Client: The target is the polymerase nucleotidyl transferase domain-containing protein from the DPANN group. Its sequence, possibly one domain of the full protein, is: MTNISQKVLYSLDVLVPFTRNYAQKIHASELSRQLHLPQRTVSRKIELLENAHLLQYQKKGRNKYYFFNLQKTISISLITIIECYKEIQFTLQHPQVALLLKELSTHCPIILFGSYAKGKETSHSDLDLVLFSEEKKELQQIITKYPFQVQPQWVSFRLFEKRLREAQPLAKEIIKDHLLFGEKERLISLFKRYCHQ
The binder is a 77-residue minibinder, and its starting sequence is: SEIIRDLDRLIRRLRRNPRFRDLVPRLEMLKLRVAWVGNFDGREARRALREAVRRGDVRTARRAARVLDRELGEKSE

Predicted structure:
Amino acid sequence: MTNISQKVLYSLDVLVPFTRNYAQKIHASELSRQLHLPQRTVSRKIELLENAHLLQYQKKGRNKYYFFNLQKTISISLITIIECYKEIQFTLQHPQVALLLKELSTHCPIILFGSYAKGKETSHSDLDLVLFSEEKKELQQIITKYPFQVQPQWVSFRLFEKRLREAQPLAKEIIKDHLLFGEKERLISLFKRYCHQ
Amino acid sequence: SEIIRDLDRLIRRLRRNPRFRDLVPRLEMLKLRVAWVGNFDGREARRALREAVRRGDVRTARRAARVLDRELGEKSE
């Protein structure tokens, strides 16, 4: 790995806020606020990513607003890395919940949304899950092994895409605040396709 | 649409009442799920929710909201 490649890889953490909408345009000051990092640190990292053509920017006056370079073929791989990083962060914060989600995700892709995905859960909060499976009975048996209150949404990819295309309010909430478990590429591709709504 | 309007009214009322503060996020999510599922009424559980809110009964209101969540889960395929 070259020196410049290492600097790019170590800068990927500043991309987490961009996953709330893959078409989102964000100024360094807002990234600084969301990441709780000094703006100089954030600016250095996003400039490295822009120089590597992983980000683009649009100027409004003297302000630069950065966004994913979605036309690059590497964009799915880049976004997948960031979505995996978010999963790891959640696993470290919620190891017992992550055991359930890992077991479920060996059977189908999972989206976690709602209060847990936002980091605003309480002792009364449900785990809001989208499960991409027809094997409802088998997955329910897994769920009952754990002490969590789960609110499952059983969907096919066809139905989920229809809801994204229709800009259904729940689908928009899921795009904005989500964590992905299991296979991620198909969901990332769908989120990318409908991110300009 | 009638249930969504009822939920909107309840949410607005409950935001002003700190005893029900933790219920508001649940009702917000419930509203989104009702719109997602479509063709859901939940009349009895919805009435129980309204009654519990009116008399300030937090435990009963939480239980009625969970009944609505369960009925929605049963309807979604």
């Amino acid at each position: 790995m070259t020196n410049i490649s290492q600097k790019v890889l170590y800068s990927l953490d500043v991309l987490v806020p961009f996953t709330r909408n893959y078409a989102q345009k964000i100024h360094a000051s807002e990234l600084s606020r969301q990441l709780h990092l000094p703006q100089r640190t954030v600016s250095r990292k996003i400039e490295l990513l822009e120089n590597a053509h992983l980000l683009q920017y649009q100027k409004k006056g003297r302000n630069k607003y950065y966004f994913f370079n979605l036309q690059k073929t590497i964009s799915i791989s880049l976004i997948t890395i960031i979505e995996c990083y978010k999963e790891i962060q959640f696993t470290l914060q919620h190891p017992q919940v992550a055991l359930l989600l890992k077991e479920l995700s060996t059977h189908c892709p999972i989206i976690l949304f709602g209060s847990y995905a936002k980091g605003k859960e309480t002792s009364h909060s449900d785990l809001d899950l989208v499960l991409f499976s027809e094997e409802k009975k088998e997955l329910q048996q897994i769920i009952t092994k754990y002490p969590f209150q789960v609110q499952p949404q059983w969907v096919s990819f066809r139905l989920f895409e229809k809801r994204l295309r229709e800009a259904q309010p729940l689908a928009k909430e899921i795009i904005k605040d989500h964590l992905l478990f299991g296979e991620k590429e198909r969901l990332i591709s769908l989120f990318k396709r409908y991110c300009h709504q | 649409s009638e249930i969504i309007r009822d939920l909107d009214r309840l949410i607005r009322r409950l935001r002003r009442n700190p005893r029900f503060r933790d219920l508001v996020p649940r009702l917000e999510m419930l509203k989104l799920r009702v719109a997602w599922v479509g063709n859901f009424d939940g009349r009895e559980a919805r009435r129980a929710l309204r009654e519990a809110v009116r008399r300030g009964d937090v435990r009963t209101a939480r239980r009625a909201a969970r009944v609505l969540d369960r009925e929605l889960g049963e309807k979604s395929e």
Where do the two meet?

Consultant: In the model, helices 2 and 4 of the binder cover a site with two characters. One side is greasy: the target's Phe113, Phe160, Pro169, Leu170 and Ala171. The other is polar and partly acidic: His124, Asp126, Asp128 and the strand around Gln151. The binder's Met29, Leu32 and Trp36 face the greasy part, while Arg26, Arg33, Arg62 and Arg66 face the polar part. All of this is computed, structures and outcomes alike; no experiment has checked any of it.

Client: The first round makes three replacements: histidine in place of Ala35, tyrosine in place of Trp36 and lysine in place of Arg66. Ala35 only grazes the target's Gln168. Trp36 packs against Phe160, Arg163, Leu170 and Ala171, and its backbone hydrogen-bonds to Arg163. Arg66 forms a salt bridge with Asp126 and a hydrogen bond to the backbone of His124. If this variant were built, would it beat the starting design at binding?

Consultant: Probably not; it is predicted to fall far short, so the starting design remains the best. The model can no longer place the binder with confidence, so there are no new contacts to read. Losing tryptophan's large aromatic surface may contribute, but the three replacements can't be separated.

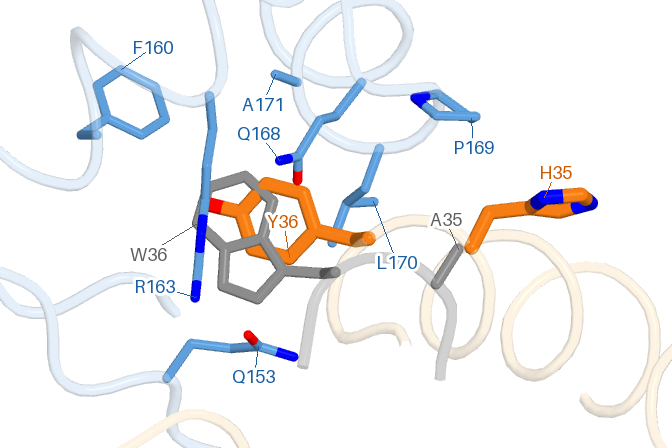
Tyrosine in place of Trp36 and histidine in place of Ala35, old side chains gray and new ones orange, near the target's Phe160, Arg163, Gln168 and Leu170 in blue. Throughout, dashed lines are the polar contacts of just the one model drawn; some don't hold up in repeat predictions, and the text doesn't count them.

Client: Next round: lysine in place of Arg26, glutamine in place of Asp69 and alanine in place of Leu72. Arg26 bridges to the target's Asp126 and bonds to the backbone of His124. Asp69 packs on Gln151 but sits near Asp126, another negative charge. Leu72 has no steady target contact. Does this variant retain less predicted affinity than the best design so far?

Consultant: No, it is predicted to hold more, a plain gain, and all three replacements are carried forward. Lys26 keeps both of the arginine's contacts, and Gln69 still packs on Gln151. Elsewhere, Arg33 now bridges to Asp128 and bonds to the backbone of Gln151 instead of its side chain. Removing the like charge beside Asp126 is a plausible reason, though the three changes arrive together.

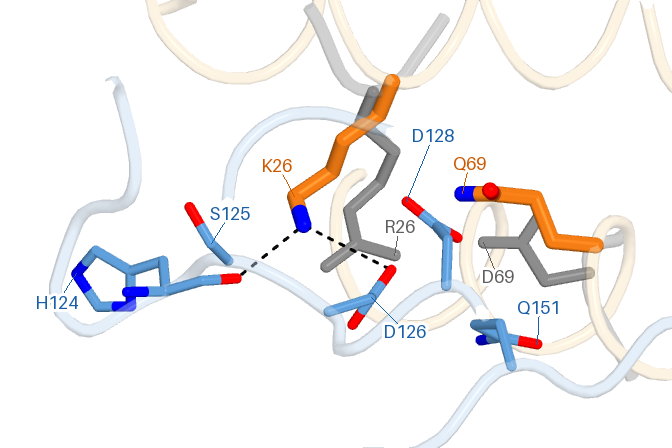
Lysine in place of Arg26 and glutamine in place of Asp69, near the target's His124, Asp126, Asp128 and Gln151.

Client: Now a single replacement at the binder's last residue: glutamine in place of Glu77, which lightly brushes the target's Trp154, Val155, Ser156 and Leu159. Could it boost the predicted hold on the target?

Consultant: No, binding likely stays about level, and the best design so far is unchanged. Gln77 packs on Lys136 and Trp154, and Gln69 picks up a hydrogen bond to Asp126. Perhaps these gains are offset by the loss of a negative charge near the positive Lys136.

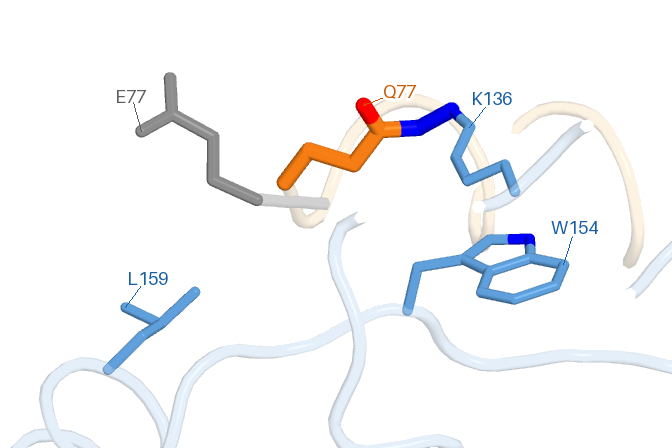
Glutamine in place of Glu77, near the target's Lys136, Trp154 and Leu159.

Client: Same position, with threonine in place of Glu77. Does that reduce how well the binder is expected to hold on?

Consultant: No, the predicted hold is about the same, and nothing is carried forward. Thr77 only skims Trp154 and Leu159. One light touch replaces another, which fits a loop end that contributes little.

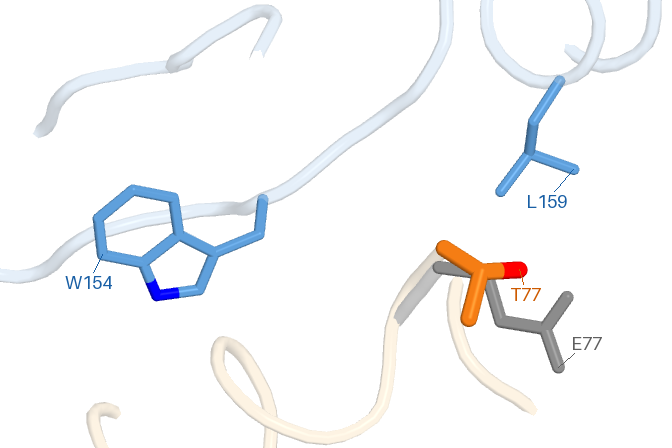
Threonine in place of Glu77, near the target's Trp154 and Leu159.

Client: Moving to the end of helix 4, this round puts proline in place of Glu74, whose backbone hydrogen-bonds to the target's Lys136. True or false: relative to the best design so far, it should favor binding?

Consultant: False; it is predicted to disfavor binding strongly, so Glu74 stays. Pro74 packs on Gln153, and Arg33 and Gln69 gain hydrogen bonds to Gln151 and Asp126. But Arg66 loses its salt bridge with Asp126, and Arg33 loses its bonds to Pro152 and Gln153. Proline generally disturbs helices, so the likely harm is to how helix 4 presents its neighbors.

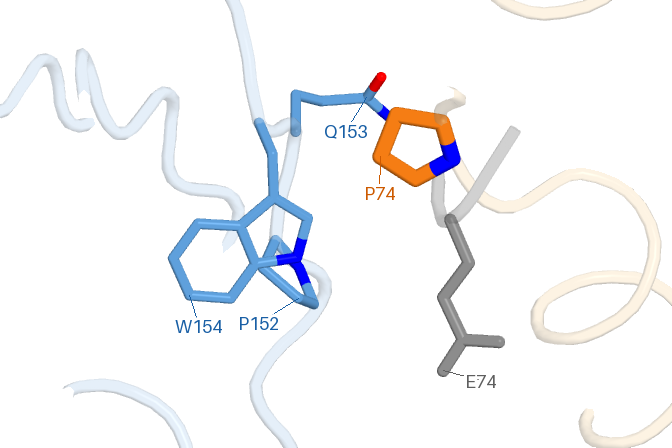
Proline in place of Glu74, near the target's Pro152, Gln153 and Trp154.

Client: On helix 2, lysine in place of Met29, which packs on the target's Phe113. Would this variant be expected to beat the best design so far?

Consultant: Probably not; it is predicted to fall far short, and Met29 stays. The model loses its confident placement of the binder. The likely reason is that a charged side chain is a poor substitute for a greasy one against a phenylalanine.

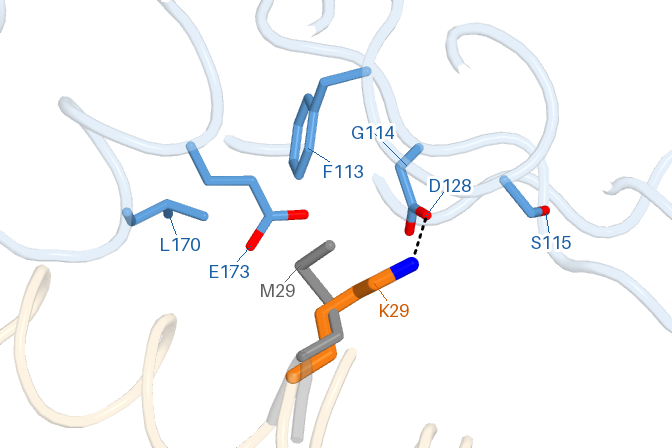
Lysine in place of Met29, near the target's Phe113, Leu170 and Glu173.

Client: Another triple: aspartate in place of Arg33, lysine in place of Gln69 and lysine in place of Arg70. Arg33 bridges to the target's Asp128, packs on Gln151, and bonds to Gln153 and to the backbones of Gln151 and Pro152. Gln69 packs on Gln151, and the backbone of Arg70 bonds to that same residue. Does the variant retain less predicted affinity?

Consultant: No, it is predicted to retain about the same, so the best design so far stands. But the model docks it differently: Asp33 now packs on and hydrogen-bonds to the target's Ser77, while Lys69 and Lys70 have no steady contact. A negative charge at 33 would suit Asp128 badly, which may be why the old arrangement is gone. The level result therefore doesn't show that Arg33 is dispensable at the original site.

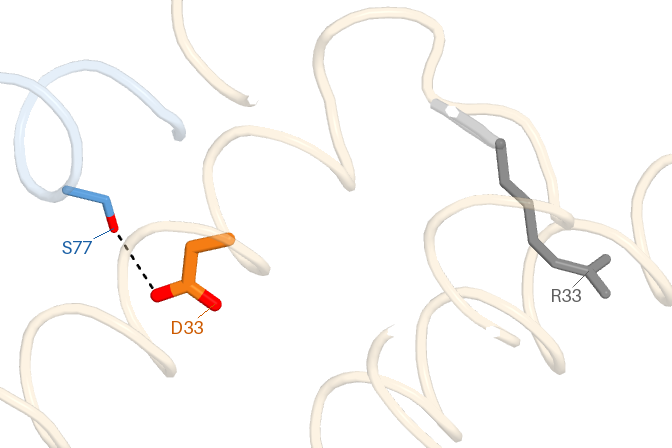
Aspartate in place of Arg33, near the target's Ser77, with the old binder laid onto the new pose.

Client: Back to one replacement: tyrosine in place of Leu32, which packs on the target's Pro169, Leu170 and Glu173. Could it boost predicted binding?

Consultant: No, it likely reduces binding, by a plain margin, and Leu32 stays. Tyr32 packs on the same three residues, so the contacts don't explain the loss. Perhaps the larger, more polar side chain fits less comfortably there.

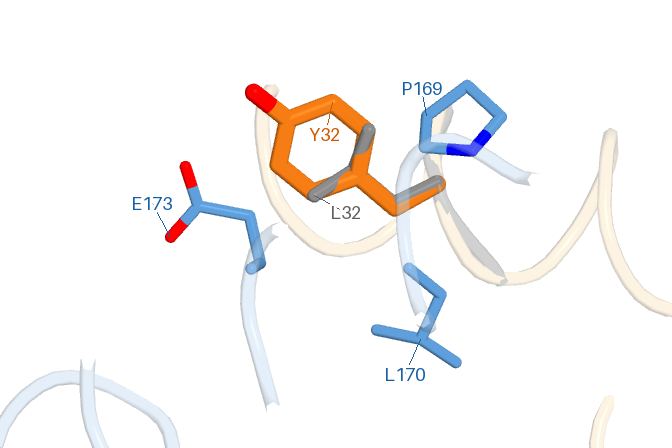
Tyrosine in place of Leu32, near the target's Pro169, Leu170 and Glu173.

Client: In the loop after helix 4, alanine in place of Ser76, whose side chain hydrogen-bonds to the backbone of the target's Trp154. Does this reduce the expected hold?

Consultant: No, the hold is predicted to be about unchanged, and the serine stays. Ala76 merely grazes Gln153 and Trp154, and Glu74's backbone bond to Lys136 disappears too. Both bonds seem to count for little in the prediction, which suggests that losing the Lys136 bond alone doesn't account for the proline result.

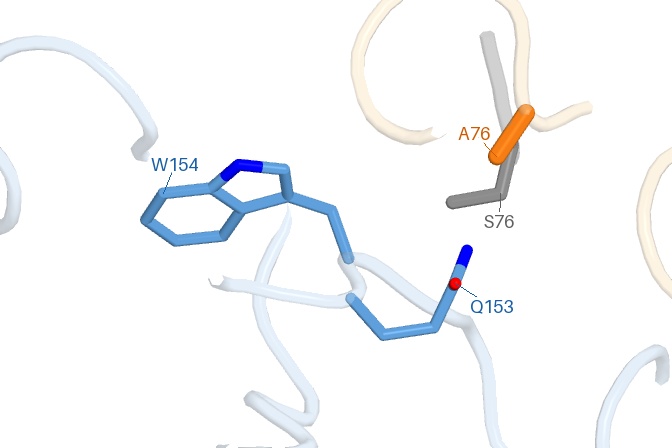
Alanine in place of Ser76, near the target's Gln153 and Trp154.

Client: Now valine in place of Leu23 on helix 2, a residue with no steady target contact. True or false: this should favor binding?

Consultant: True; a plain gain is predicted, and Val23 is carried forward. It has no steady target contact either, so the contacts don't explain the improvement. Any effect is presumably indirect, through the binder itself.

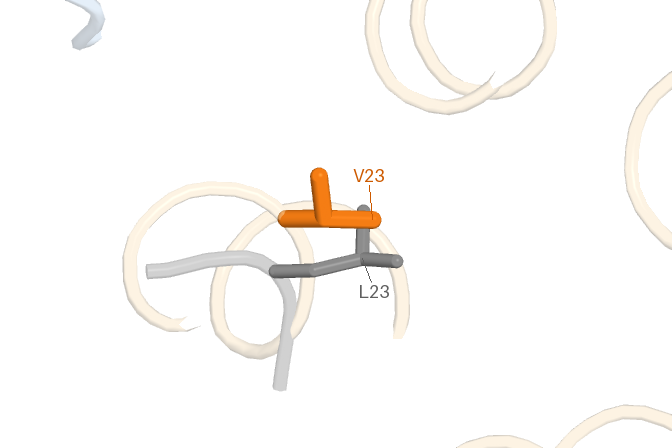
Valine in place of Leu23, with no target residue close enough to be drawn.

Client: With Val23 in place, the next round puts isoleucine in place of Lys26, which bridges to the target's Asp126 and bonds to the backbone of His124. Would it be expected to beat the best design so far?

Consultant: Probably not; it is predicted to fall plainly short, and Lys26 stays. Ile26 makes no steady target contact. An uncharged, greasy side chain can't replace lysine's charge pairing with Asp126, which is the likely reason.

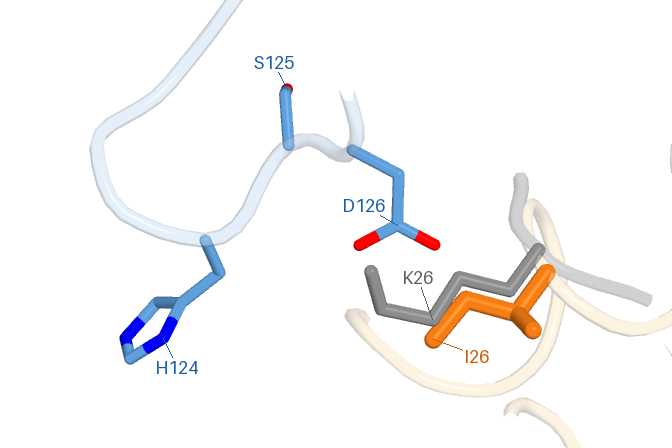
Isoleucine in place of Lys26, near the target's His124, Ser125 and Asp126.

Client: Three together: glutamine in place of Trp36, histidine in place of Gln69 and tyrosine in place of Arg70. Trp36 packs on the target's Gln153, Phe160, Arg163, Leu170 and Ala171, with its backbone bonded to Arg163. Gln69 packs on Gln151. Arg70 bonds to the backbone of Val150 through its side chain and to Gln151 through its backbone. Does this variant retain less predicted affinity?

Consultant: Yes, far less is predicted, and none of the three is kept. The model gives no placement worth trusting. Swapping a broad aromatic for a smaller polar side chain at 36 is a reasonable suspect, but this round can't isolate it.

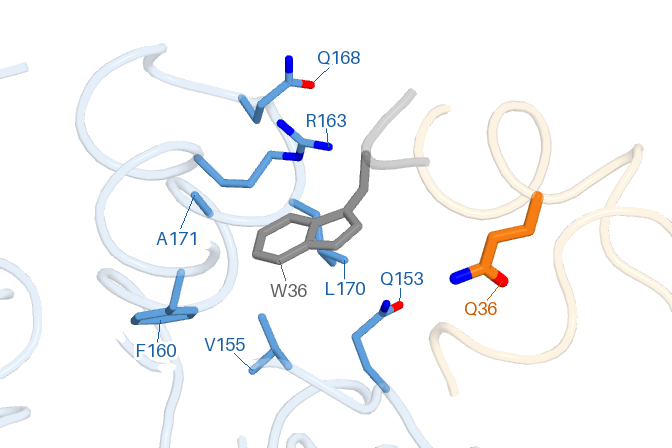
Glutamine in place of Trp36, laid onto the earlier design's pose, near the target's Phe160, Arg163, Leu170 and Ala171.

Client: Another trio: lysine in place of Leu32, phenylalanine in place of Arg33 and tyrosine in place of Glu77. Leu32 packs on the target's Pro169, Leu170 and Glu173. Arg33 still has its salt bridge to Asp128 and its bonds along Gln151, Pro152 and Gln153. Glu77 packs on Leu159. Could this boost predicted binding?

Consultant: No, it likely reduces binding by a large margin, and the best design so far is unchanged. Again the binder's position becomes uncertain. The trio puts charge where the site is greasy and grease where it is acidic, a likely problem, though the blame can't be divided.

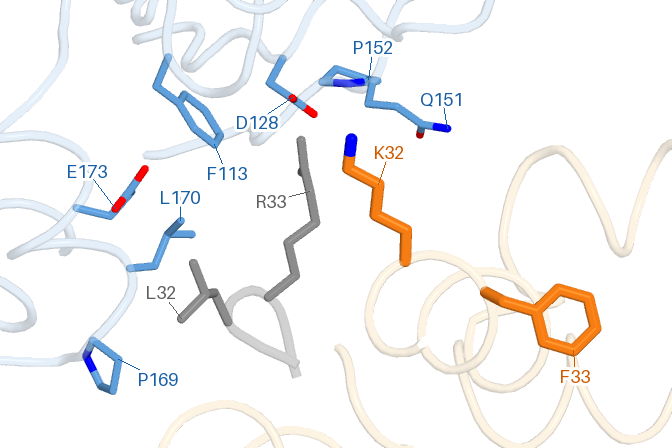
Phenylalanine in place of Arg33 and lysine in place of Leu32, laid onto the earlier design's pose, near the target's Asp128, Gln151, Pro169 and Leu170.

Client: Glutamate in place of Pro25, on helix 2 with no steady target contact. Does it reduce the expected hold?

Consultant: No, the hold is predicted to become plainly firmer, and Glu25 is carried forward. It has no steady target contact either, so the interface doesn't explain the gain. One possibility is that helix 2 is better off without a proline.

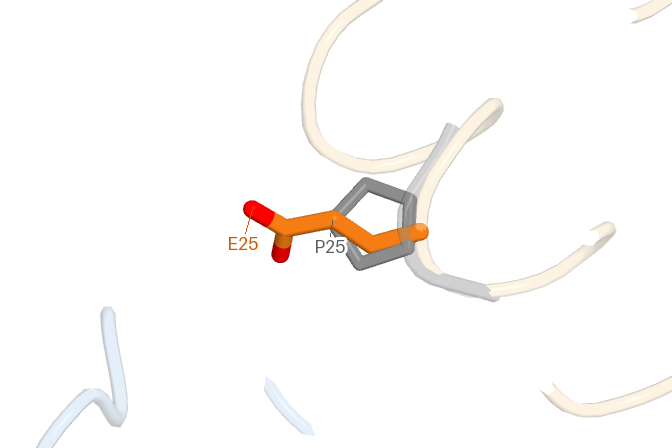
Glutamate in place of Pro25, with no target residue close enough to be drawn.

Client: Now leucine in place of Arg66. The arginine bridges to the target's Asp126, packs on Asp126 and Gln149, bonds to the backbone of His124, and uses its own backbone to bond to Gln151. True or false: leucine should favor binding?

Consultant: False; it is predicted to disfavor binding strongly, so Arg66 stays. Leu66 packs only on Gln149, though Ser76 gains a bond to Gln153. The likely cause is that leucine leaves Asp126 without its charge partner at this position.

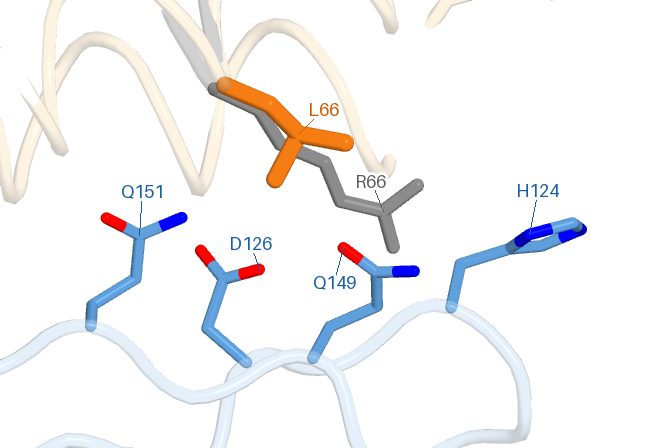
Leucine in place of Arg66, near the target's His124, Asp126, Gln149 and Gln151.

Client: And isoleucine in place of Arg33, which has the same contacts as before: Asp128, Gln151, Pro152 and Gln153. Would this variant be expected to beat the best design so far?

Consultant: Probably not; it is predicted to fall far short, and Arg33 stays. No dependable placement survives. Isoleucine can offer neither the charge nor the side-chain hydrogen bonds, which likely explains the result.

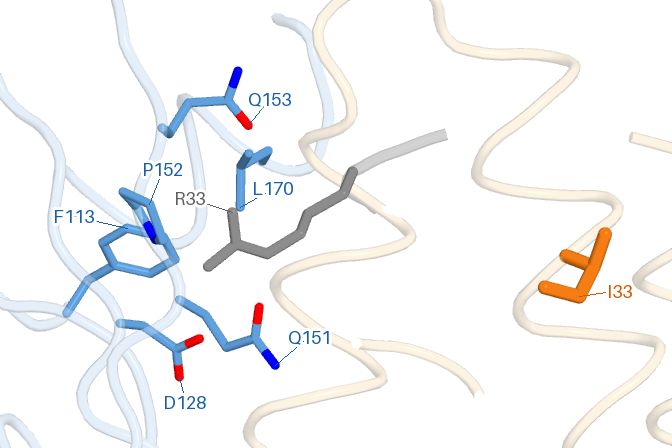
Isoleucine in place of Arg33, laid onto the earlier design's pose, near the target's Asp128, Gln151, Pro152 and Gln153.

Client: That is the last round. Which design comes out on top?

Consultant: The one carrying Val23, Glu25, Lys26, Gln69 and Ala72. It is predicted to be far better than the start, with a confidently modelled interface. Its sequence is: SEIIRDLDRLIRRLRRNPRFRDVVEKLEMLKLRVAWVGNFDGREARRALREAVRRGDVRTARRAARVLQREAGEKSE

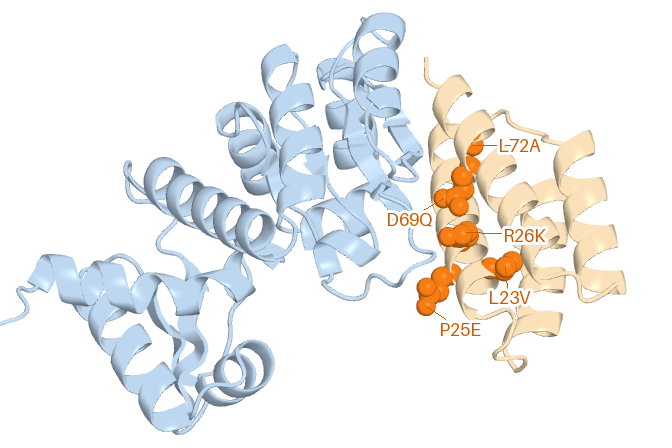
The whole final complex, target pale blue and binder pale orange, with the side chains that differ from the start as orange spheres.

Client: So what does this target want from a binder?

Consultant: The predictions favor matching each half of the site. Toward Asp126, Asp128 and the Gln151 strand, they favor positive side chains that also hydrogen-bond: arginine at 33 and 66, lysine at 26. Greasy replacements tested alone at these positions all lose ground. Whether lysine would serve at 66 is unclear, since it was tried only alongside other changes.

Toward Phe113 and Leu170, they favor Met29 and Leu32; lysine at 29 and tyrosine at 32 each do worse alone. Trp36 has the broadest greasy contact and looks worth keeping, but its replacements were only tested in groups.

At 69, a neutral glutamine looks more sensible than an aspartate facing Asp126, though that change also came in a group. Positions 76 and 77 tolerate the single changes tried, so they are poor places to seek large gains. Proline at 74 is best avoided. Finally, positions 23 and 25 show that residues away from the target can matter in the predictions, even when the contacts don't say why.